Fitting a minibinder to a DUF4440 domain-containing protein

A protein surface that mixes hydrocarbon side chains with charged groups and bare backbone poses a problem of compromise. A binder must cover the nonpolar parts closely without stranding polar groups away from water. The target here, a DUF4440 domain-containing protein from Phyllobacteriaceae, presents such a surface to a helical minibinder of 75 residues. All structures and binding effects described here come from computer modelling, and none is measured.

Target sequence: MRKETMSGFSEFMKIREAAAEAFTRGKTGEVVALSTSQEPASFFGPDGNILRGAAGVRSAYDEGGSQFGAGGDSRFEIVHAAEGGDIAYWAGVQEAVVEIGGRRVAMSLRVTELFRRENGEWKLVHRHADALRTDE

Starting binder: MSKEIKKELQKLLKELYSLIMMGFFSGDLKEAIKILIKALDIAENDDFSEDDIKKFEKYMKKLQKILKKVQKELQ

The two are predicted to dock like this:
Amino acid sequence: MRKETMSGFSEFMKIREAAAEAFTRGKTGEVVALSTSQEPASFFGPDGNILRGAAGVRSAYDEGGSQFGAGGDSRFEIVHAAEGGDIAYWAGVQEAVVEIGGRRVAMSLRVTELFRRENGEWKLVHRHADALRTDE
Amino acid sequence: MSKEIKKELQKLLKELYSLIMMGFFSGDLKEAIKILIKALDIAENDDFSEDDIKKFEKYMKKLQKILKKVQKELQ
């Protein structure tokens, strides 16, 4: 049914997943556009620190993804997703393949992302990603 | 080149790229990946010249140095 409580955010998650696919192919514009330009914004990475600041987070996506060749791919396995008012989230697994130096590298990530509705659009305000140990 | 060494370098490449996907971005990590790819290109040769061995050893030495910097940044 189109009128389930998740329909608007569920459609947005297709856009979010497409941005992740583009990111793994070296095209960062969509994920950068989805990332909030408003404070607060943050990213918890594997270094045990917090990357704080909307500009810094957007810059990190742009620099990181620009290194990938065109042969990548990404898929989300959504375990949890919910929307309430101007807040939404998903949590689950991201399966990704990136191409660099002519080599395909596969990875699995545990991911939680938080979104805030800003001027009628969903914006990514927080990502927490960490390695999933099934990368055999 | 040893099949085992090639496998270890491929595993390292996967580990370094997972850091990018998890949000860790540094100039040192970028440089480490570049050097690792150059070493892997040599390691994938079927026939190793003496020049190839010298280049490989040079890249591995550089890689070791830069990985220490990356590890320090992750602490």

Edits always refer to binder residues. Each design is made from the running best and compared with it, and only improvements are carried forward.

The first design is S18T+I37L+E44D. The starting binder has no reliable placement on the target, so the old residues have no assignable contacts. Carrying these edits, the binder is predicted to bind far better and becomes the running best. Thr18, in the first helix, meets target Met107. In the second helix, Leu37 lies against target Ile100 and Arg103, and Asp44 forms a salt bridge with that arginine. Nonpolar contact and charge pairing plausibly help settle the binder, although no single edit can take the credit.

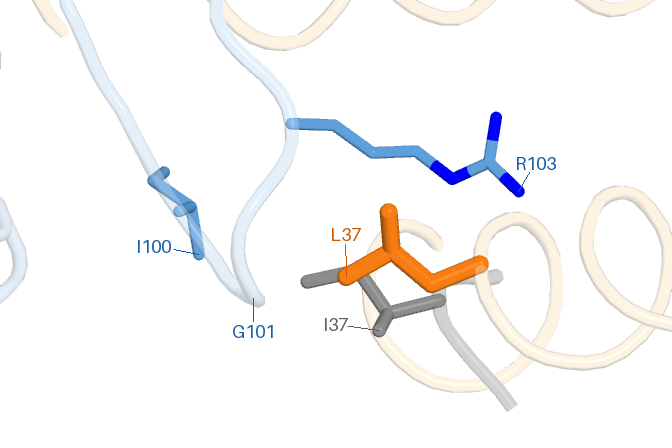
I37L beside target Ile100, Gly101 and Arg103, with the old side chain gray, the new one orange and target residues blue. Only one of the repeated predictions is pictured each time, with dashes for its possible hydrogen bonds; the text counts only contacts that most of the models share.

Next, G23L replaces a loop glycine that only grazes target Phe43 and Pro46. The edit is worth a look, because it greatly impairs predicted binding. Leu23 reaches target Phe43, Ala60 and Tyr61, but binder Met21 loses its backbone hydrogen bond to target Arg127 and its contact with Val98, and binder Ile33 leaves target Ile100. Glycine's small size or backbone freedom probably lets its neighbors seat properly.

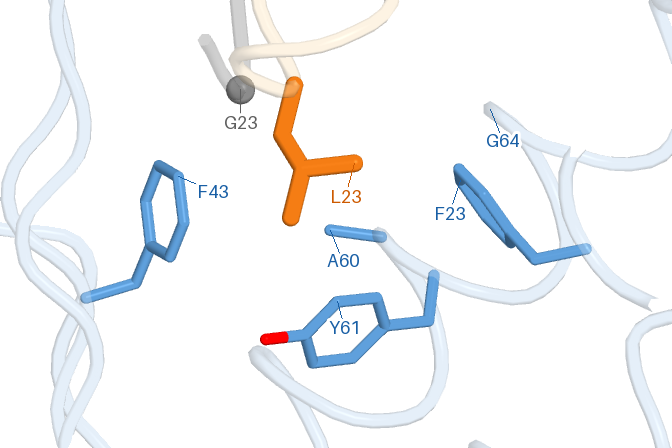
G23L near target Phe43, Ala60 and Tyr61.

D41Q changes a second-helix aspartate that forms a salt bridge with target Arg103. Placed in the running best, it shifts predicted binding unfavorably. Gln41 hardly reaches the arginine, so the likely cost is a polar interaction lost with nothing to replace it.

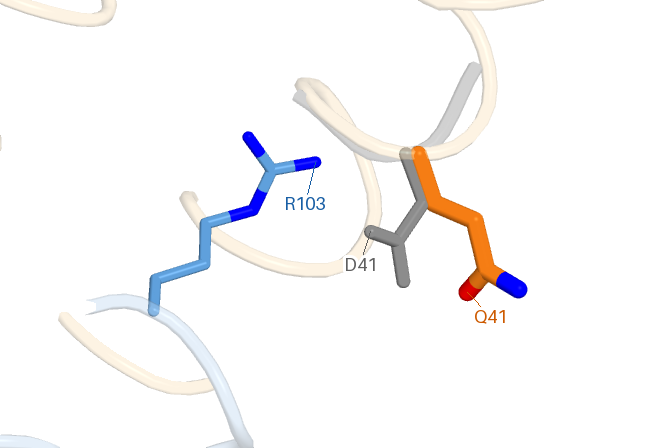
D41Q beside target Arg103.

In G23N+L40R+E73D+L74I, the loop glycine changes along with Leu40, which rests on target Arg103, and two third-helix residues. Of these, Glu73 skims target Asp47, and Leu74 contacts target Pro46 and Asp47. According to the model, the set likely diminishes binding greatly. No dependable pose remains, so contacts cannot locate the cause.

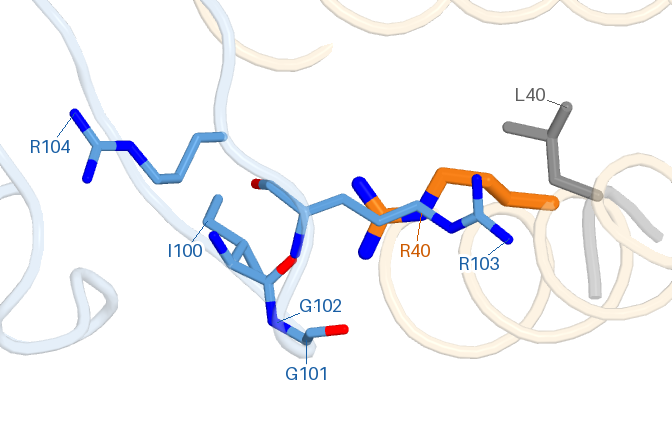
L40R, overlaid on the earlier design's pose, near target Ile100, Arg103 and Arg104.

Y17L alters a first-helix tyrosine that lies on target Val98, Ile100 and Val105 and hydrogen bonds to the Ile100 backbone. The Y17L form is predicted to grip the target more tightly and becomes the running best. Leu17 keeps all three nonpolar partners without the hydrogen bond. Binder Met22 gains target Leu109, while binder Leu13, Met21 and Ile33 lose target Arg103, Val98 and Ile100, respectively. A compact aliphatic side chain may fit this aliphatic patch better than a long aromatic one.

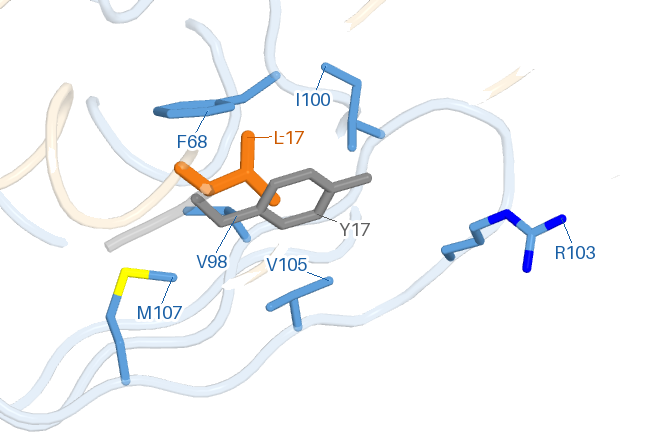
Y17L among target Val98, Ile100 and Val105.

L17I+F24Y+D41K changes that leucine, the loop phenylalanine on target Pro46, and the aspartate paired with target Arg103. Carrying these edits, the binder is expected to bind worse than the running best. Ile17 adds target Phe68 and Met107, and Tyr24 stays on Pro46, but Lys41 scarcely touches the arginine. Trading a salt bridge for a like charge may outweigh the added packing.

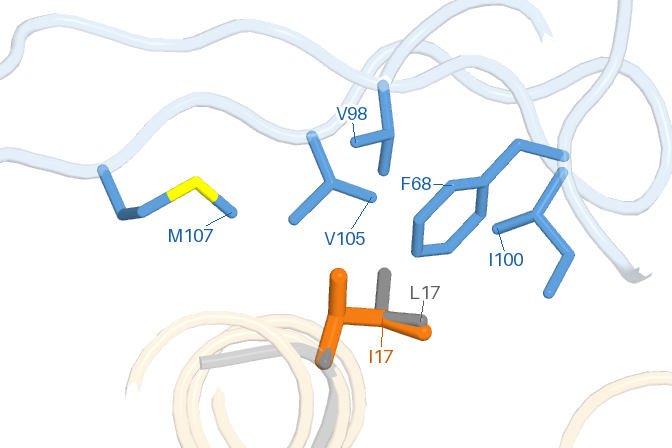
L17I among target Phe68, Val98, Ile100, Val105 and Met107.

G27D+L37V+D41N+S49T replaces Leu37, now against target Ile100 and Gly101, along with the salt-bridging Asp41 and two residues without lasting target contacts. The combination merits attention, because it improves predicted binding, and it becomes the running best. Val37 keeps target Ile100, which binder Leu13 and Ile33 now also touch, while binder Met22 loses target Leu109. Asp27 and Thr49 stay off the interface. Asn41 hydrogen bonds to target Arg103, suggesting that position 41 can do without a charge if it still engages the arginine, as glutamine and lysine hardly do.

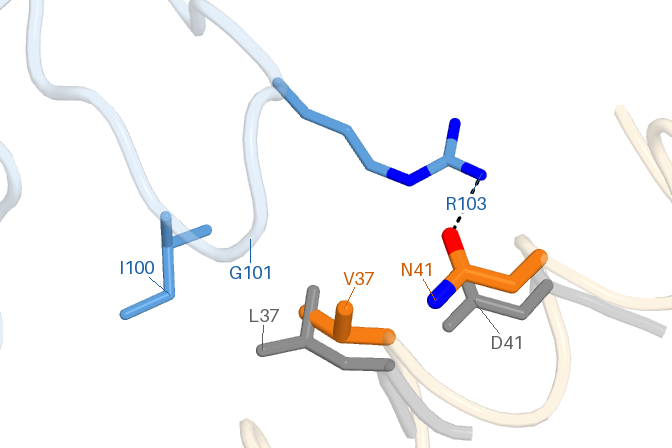
L37V and D41N beside target Ile100, Gly101 and Arg103.

In E8R+F25L+Q64E, only the loop residue Phe25 starts with steady target partners, namely Phe43, Ala60 and Gly64. Placed in the running best, these edits leave predicted binding about where it was. Leu25 lies against target Glu63 instead, and binder Thr18 gains target Ala131. Gains and losses may roughly cancel.

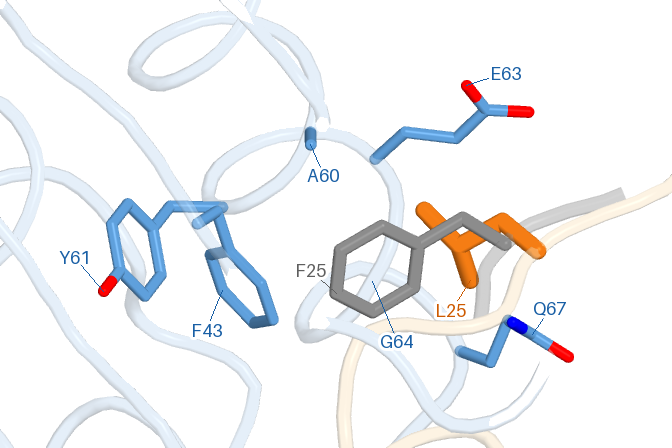
F25L near target Phe43, Ala60, Glu63 and Gly64.

L40R, now alone, replaces a leucine that rests against target Arg103 and makes a backbone hydrogen bond with it. By the model's account, the edit likely diminishes binding. Arg40 still touches the target arginine, but the hydrogen bond is gone and two positive charges sit close together. Both changes probably contribute.

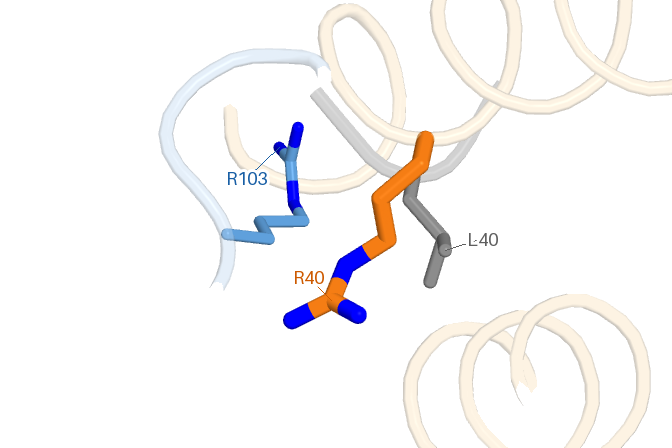
L40R beside target Arg103.

K14V+I20H+F25R alters Lys14, which lies along target Val105 and Met107, Ile20, which covers target Gly64 and Phe68, and Phe25, on target Phe43, Ala60 and Gly64. This form is predicted to grip far less tightly. Val14 loses Met107, His20 adds a hydrogen bond to the Gly64 backbone, and Arg25 keeps Ala60 while forming a salt bridge with target Glu63. Among other shifts, binder Met21 loses target Thr24, and binder Leu40 loses its backbone bond to target Arg103. The new polar bonds may not repay the lost contacts and the cost of removing water from polar groups.

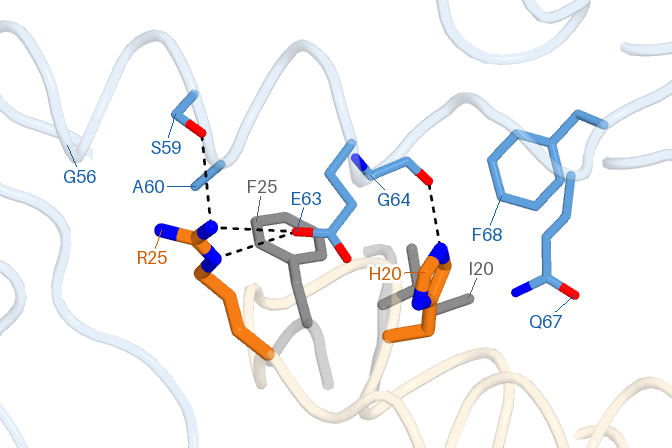
F25R and I20H near target Ala60, Glu63, Gly64 and Phe68.

L40F+D44R changes two partners of target Arg103, the leucine that lies against it and the aspartate that pairs with its charge. Carrying both edits, the binder is predicted to bind worse. Phe40 keeps contact but lacks the backbone hydrogen bond, and Arg44 puts a positive charge where the salt bridge was. Repulsion is again a plausible contributor.

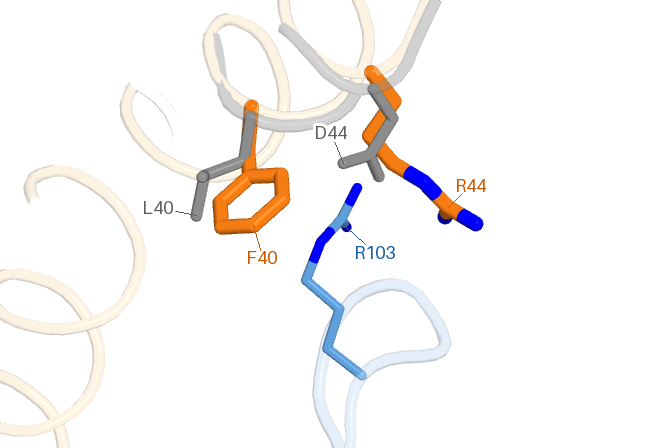
L40F and D44R beside target Arg103.

K30I replaces a second-helix lysine that leans on target Gln67. It is worth a look, because it hardly moves predicted binding. Ile30 keeps that contact, while binder Phe25 trades target Ala60 for Glu63 and Gln67. The lysine's charge appears dispensable.

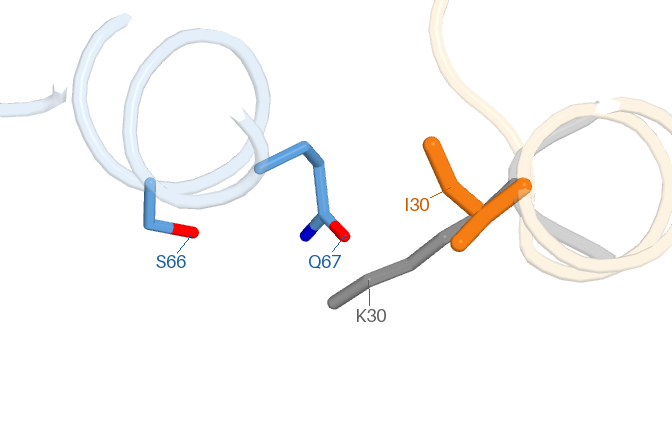
K30I beside target Ser66 and Gln67.

T18I+M21F edits the first helix. Thr18 only brushes target Met107, Leu109 and Ala131, whereas Met21 nestles among target Phe23, Thr24, Phe68, Met107 and Leu109. Placed in the running best, the pair leaves computed binding essentially unchanged. Ile18 settles on Met107 and Ala131, and Phe21 adds target Ala96 and Val98 while keeping the backbone bond to Arg127. However, binder Leu13 and Leu17 lose target Ile100, and binder Met22 loses Ala131. The extra bulk seems to redistribute packing without improving it.

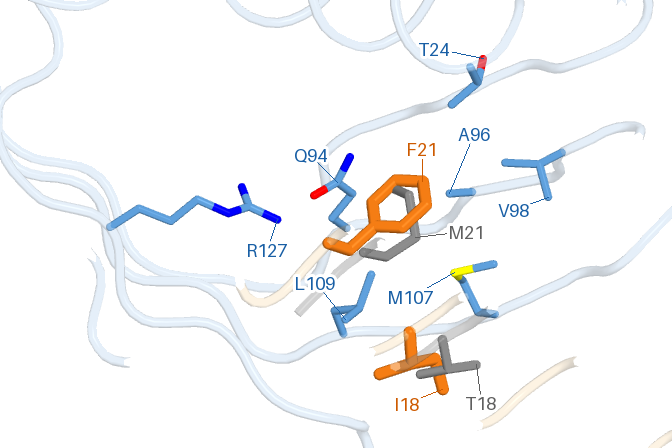
M21F and T18I among target Thr24, Ala96, Val98, Met107 and Leu109.

K30Q returns to the lysine on target Gln67. The model indicates that it likely has no appreciable effect on binding. Gln30 holds the same partner, so this contact apparently accepts charged, nonpolar and neutral polar side chains alike.

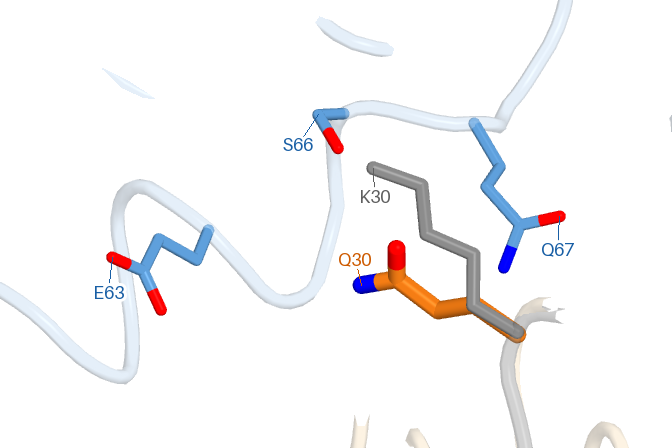
K30Q near target Glu63, Ser66 and Gln67.

F24Y adds a hydroxyl to the loop ring that touches target Pro46 and Asp47. The F24Y form is predicted to grip about as tightly as the running best. Tyr24 loses Asp47 but stays on Pro46, suggesting that the contact between ring and proline is the more useful one.

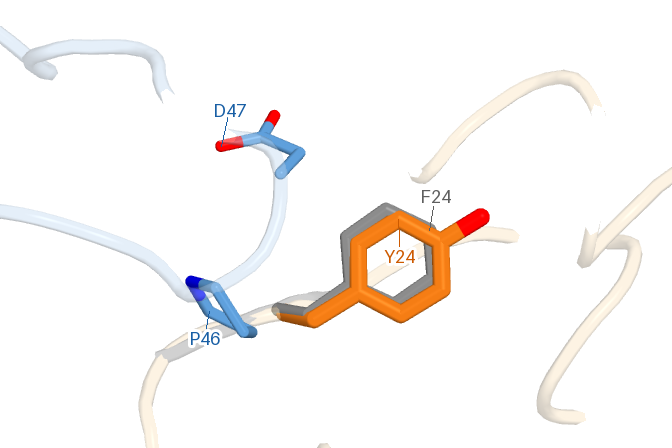
F24Y beside target Pro46 and Asp47.

F25I+I33Y changes the phenylalanine on target Phe43, Ala60 and Gly64 and the isoleucine on target Ile100. With this pair, the binder is expected to bind far worse, and it cannot be placed reliably. A branch near the loop backbone or a bulky ring at position 33 might disturb the fit, but there are no contacts to test either idea.

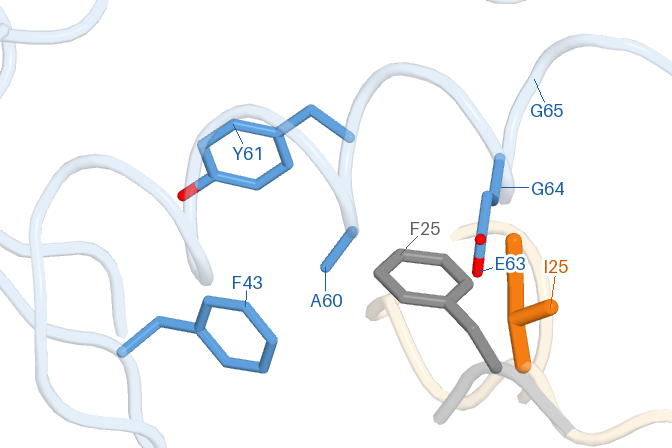
F25I, overlaid on the earlier design's pose, near target Phe43, Ala60 and Gly64.

M21I+F24N+L40D+D44Q replaces the methionine among target Phe23, Phe68 and their neighbors, the ring on target Pro46, and two partners of target Arg103. The set is instructive, because it severely impairs predicted binding. The model finds no trustworthy pose. Disturbing several contact regions at once is the likely cause, though their shares cannot be separated.

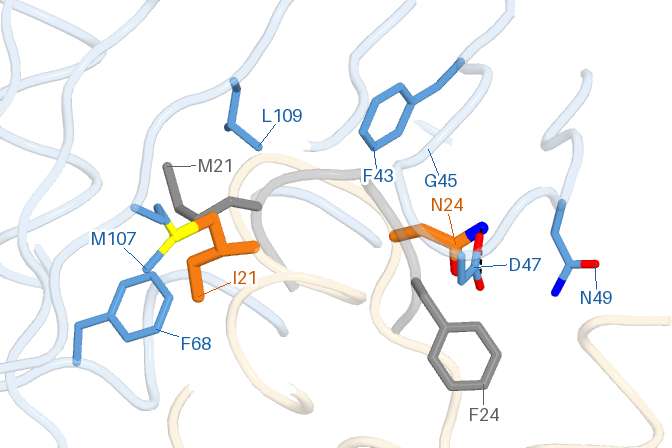
M21I and F24N, overlaid on the earlier design's pose, near target Asp47, Phe68, Met107 and Leu109.

L13Q+T18I+K30E alters Leu13, on target Ile100 and Val105, together with the lightly engaged Thr18 and the lysine on target Gln67. Placed in the running best, the edits shift predicted binding very unfavorably. Gln13 and Glu30 keep the old partners, Ile18 meets target Met107, and binder Phe25 slides from target Ala60 and Gly64 to Glu63. Since other designs tolerate changes at 18 and 30, suspicion falls on a polar amide set against hydrocarbon at 13, although the negative charge at 30 could also matter.

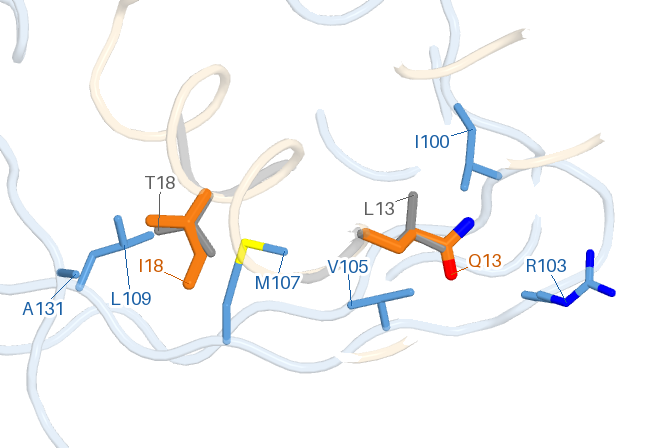
L13Q and T18I near target Ile100, Val105 and Met107.

M1S+F25L changes the first residue, which has no lasting target contact, and the phenylalanine on target Phe43, Ala60 and Gly64. According to the model, the pair likely enhances binding, and it becomes the running best. Ser1 stays off the interface, Leu25 lies against target Glu63 and Gln67, and binder Ile20 also gains Gln67. A closer fit along this target helix may help, but F25L brings no gain alongside E8R+Q64E, so leucine alone cannot be credited.

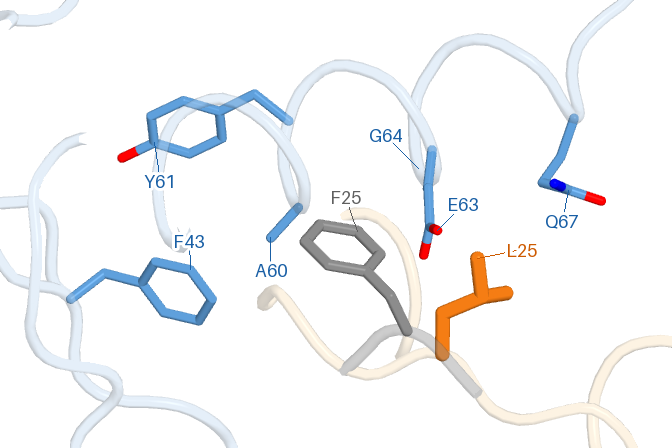
F25L near target Phe43, Ala60, Glu63 and Gln67.

This design is the best overall and is predicted to bind far better than the start. It carries M1S+Y17L+S18T+F25L+G27D+I37V+D41N+E44D+S49T.

Final binder: SSKEIKKELQKLLKELLTLIMMGFLSDDLKEAIKILVKALNIADNDDFTEDDIKKFEKYMKKLQKILKKVQKELQ

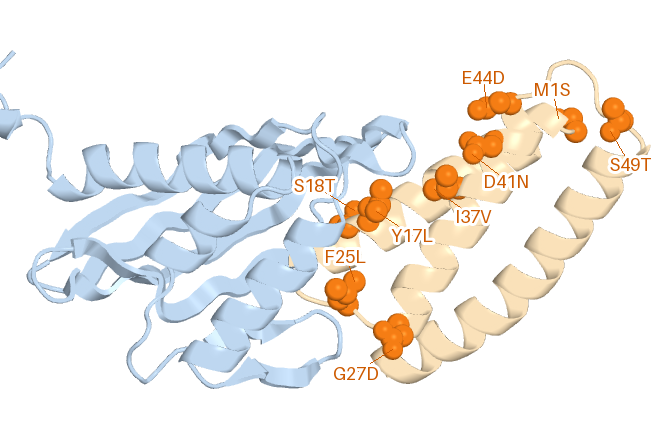
The final complex, with the target pale blue, the binder pale orange and side chains that differ from the start shown as orange spheres.

The predictions favor a nonpolar face on the binder's first helix. Leucines at 13 and 17 cover the target patch of Val98, Ile100 and Val105, and Ile20 lies on target Gly64 and Phe68. A large hydrophobic residue at 21 sits among target Phe23, Phe68, Met107 and Leu109, with a backbone bond to Arg127, while Met22 reaches target Pro46 and Ala131. In the binder's loop, the favored choices are glycine at 23, an aromatic ring at 24 against target Pro46, and leucine or phenylalanine at 25. Position 30 accepts lysine, isoleucine or glutamine.

Around target Arg103, the predictions favor binder Leu40, a short hydrogen bond acceptor such as asparagine or aspartate at 41, and aspartate at 44. They argue against positive charge at any of these three positions and against bulk at 23. Less certainly, because those edits come in groups, they also disfavor polar replacements at 13, 20, 24 and 25.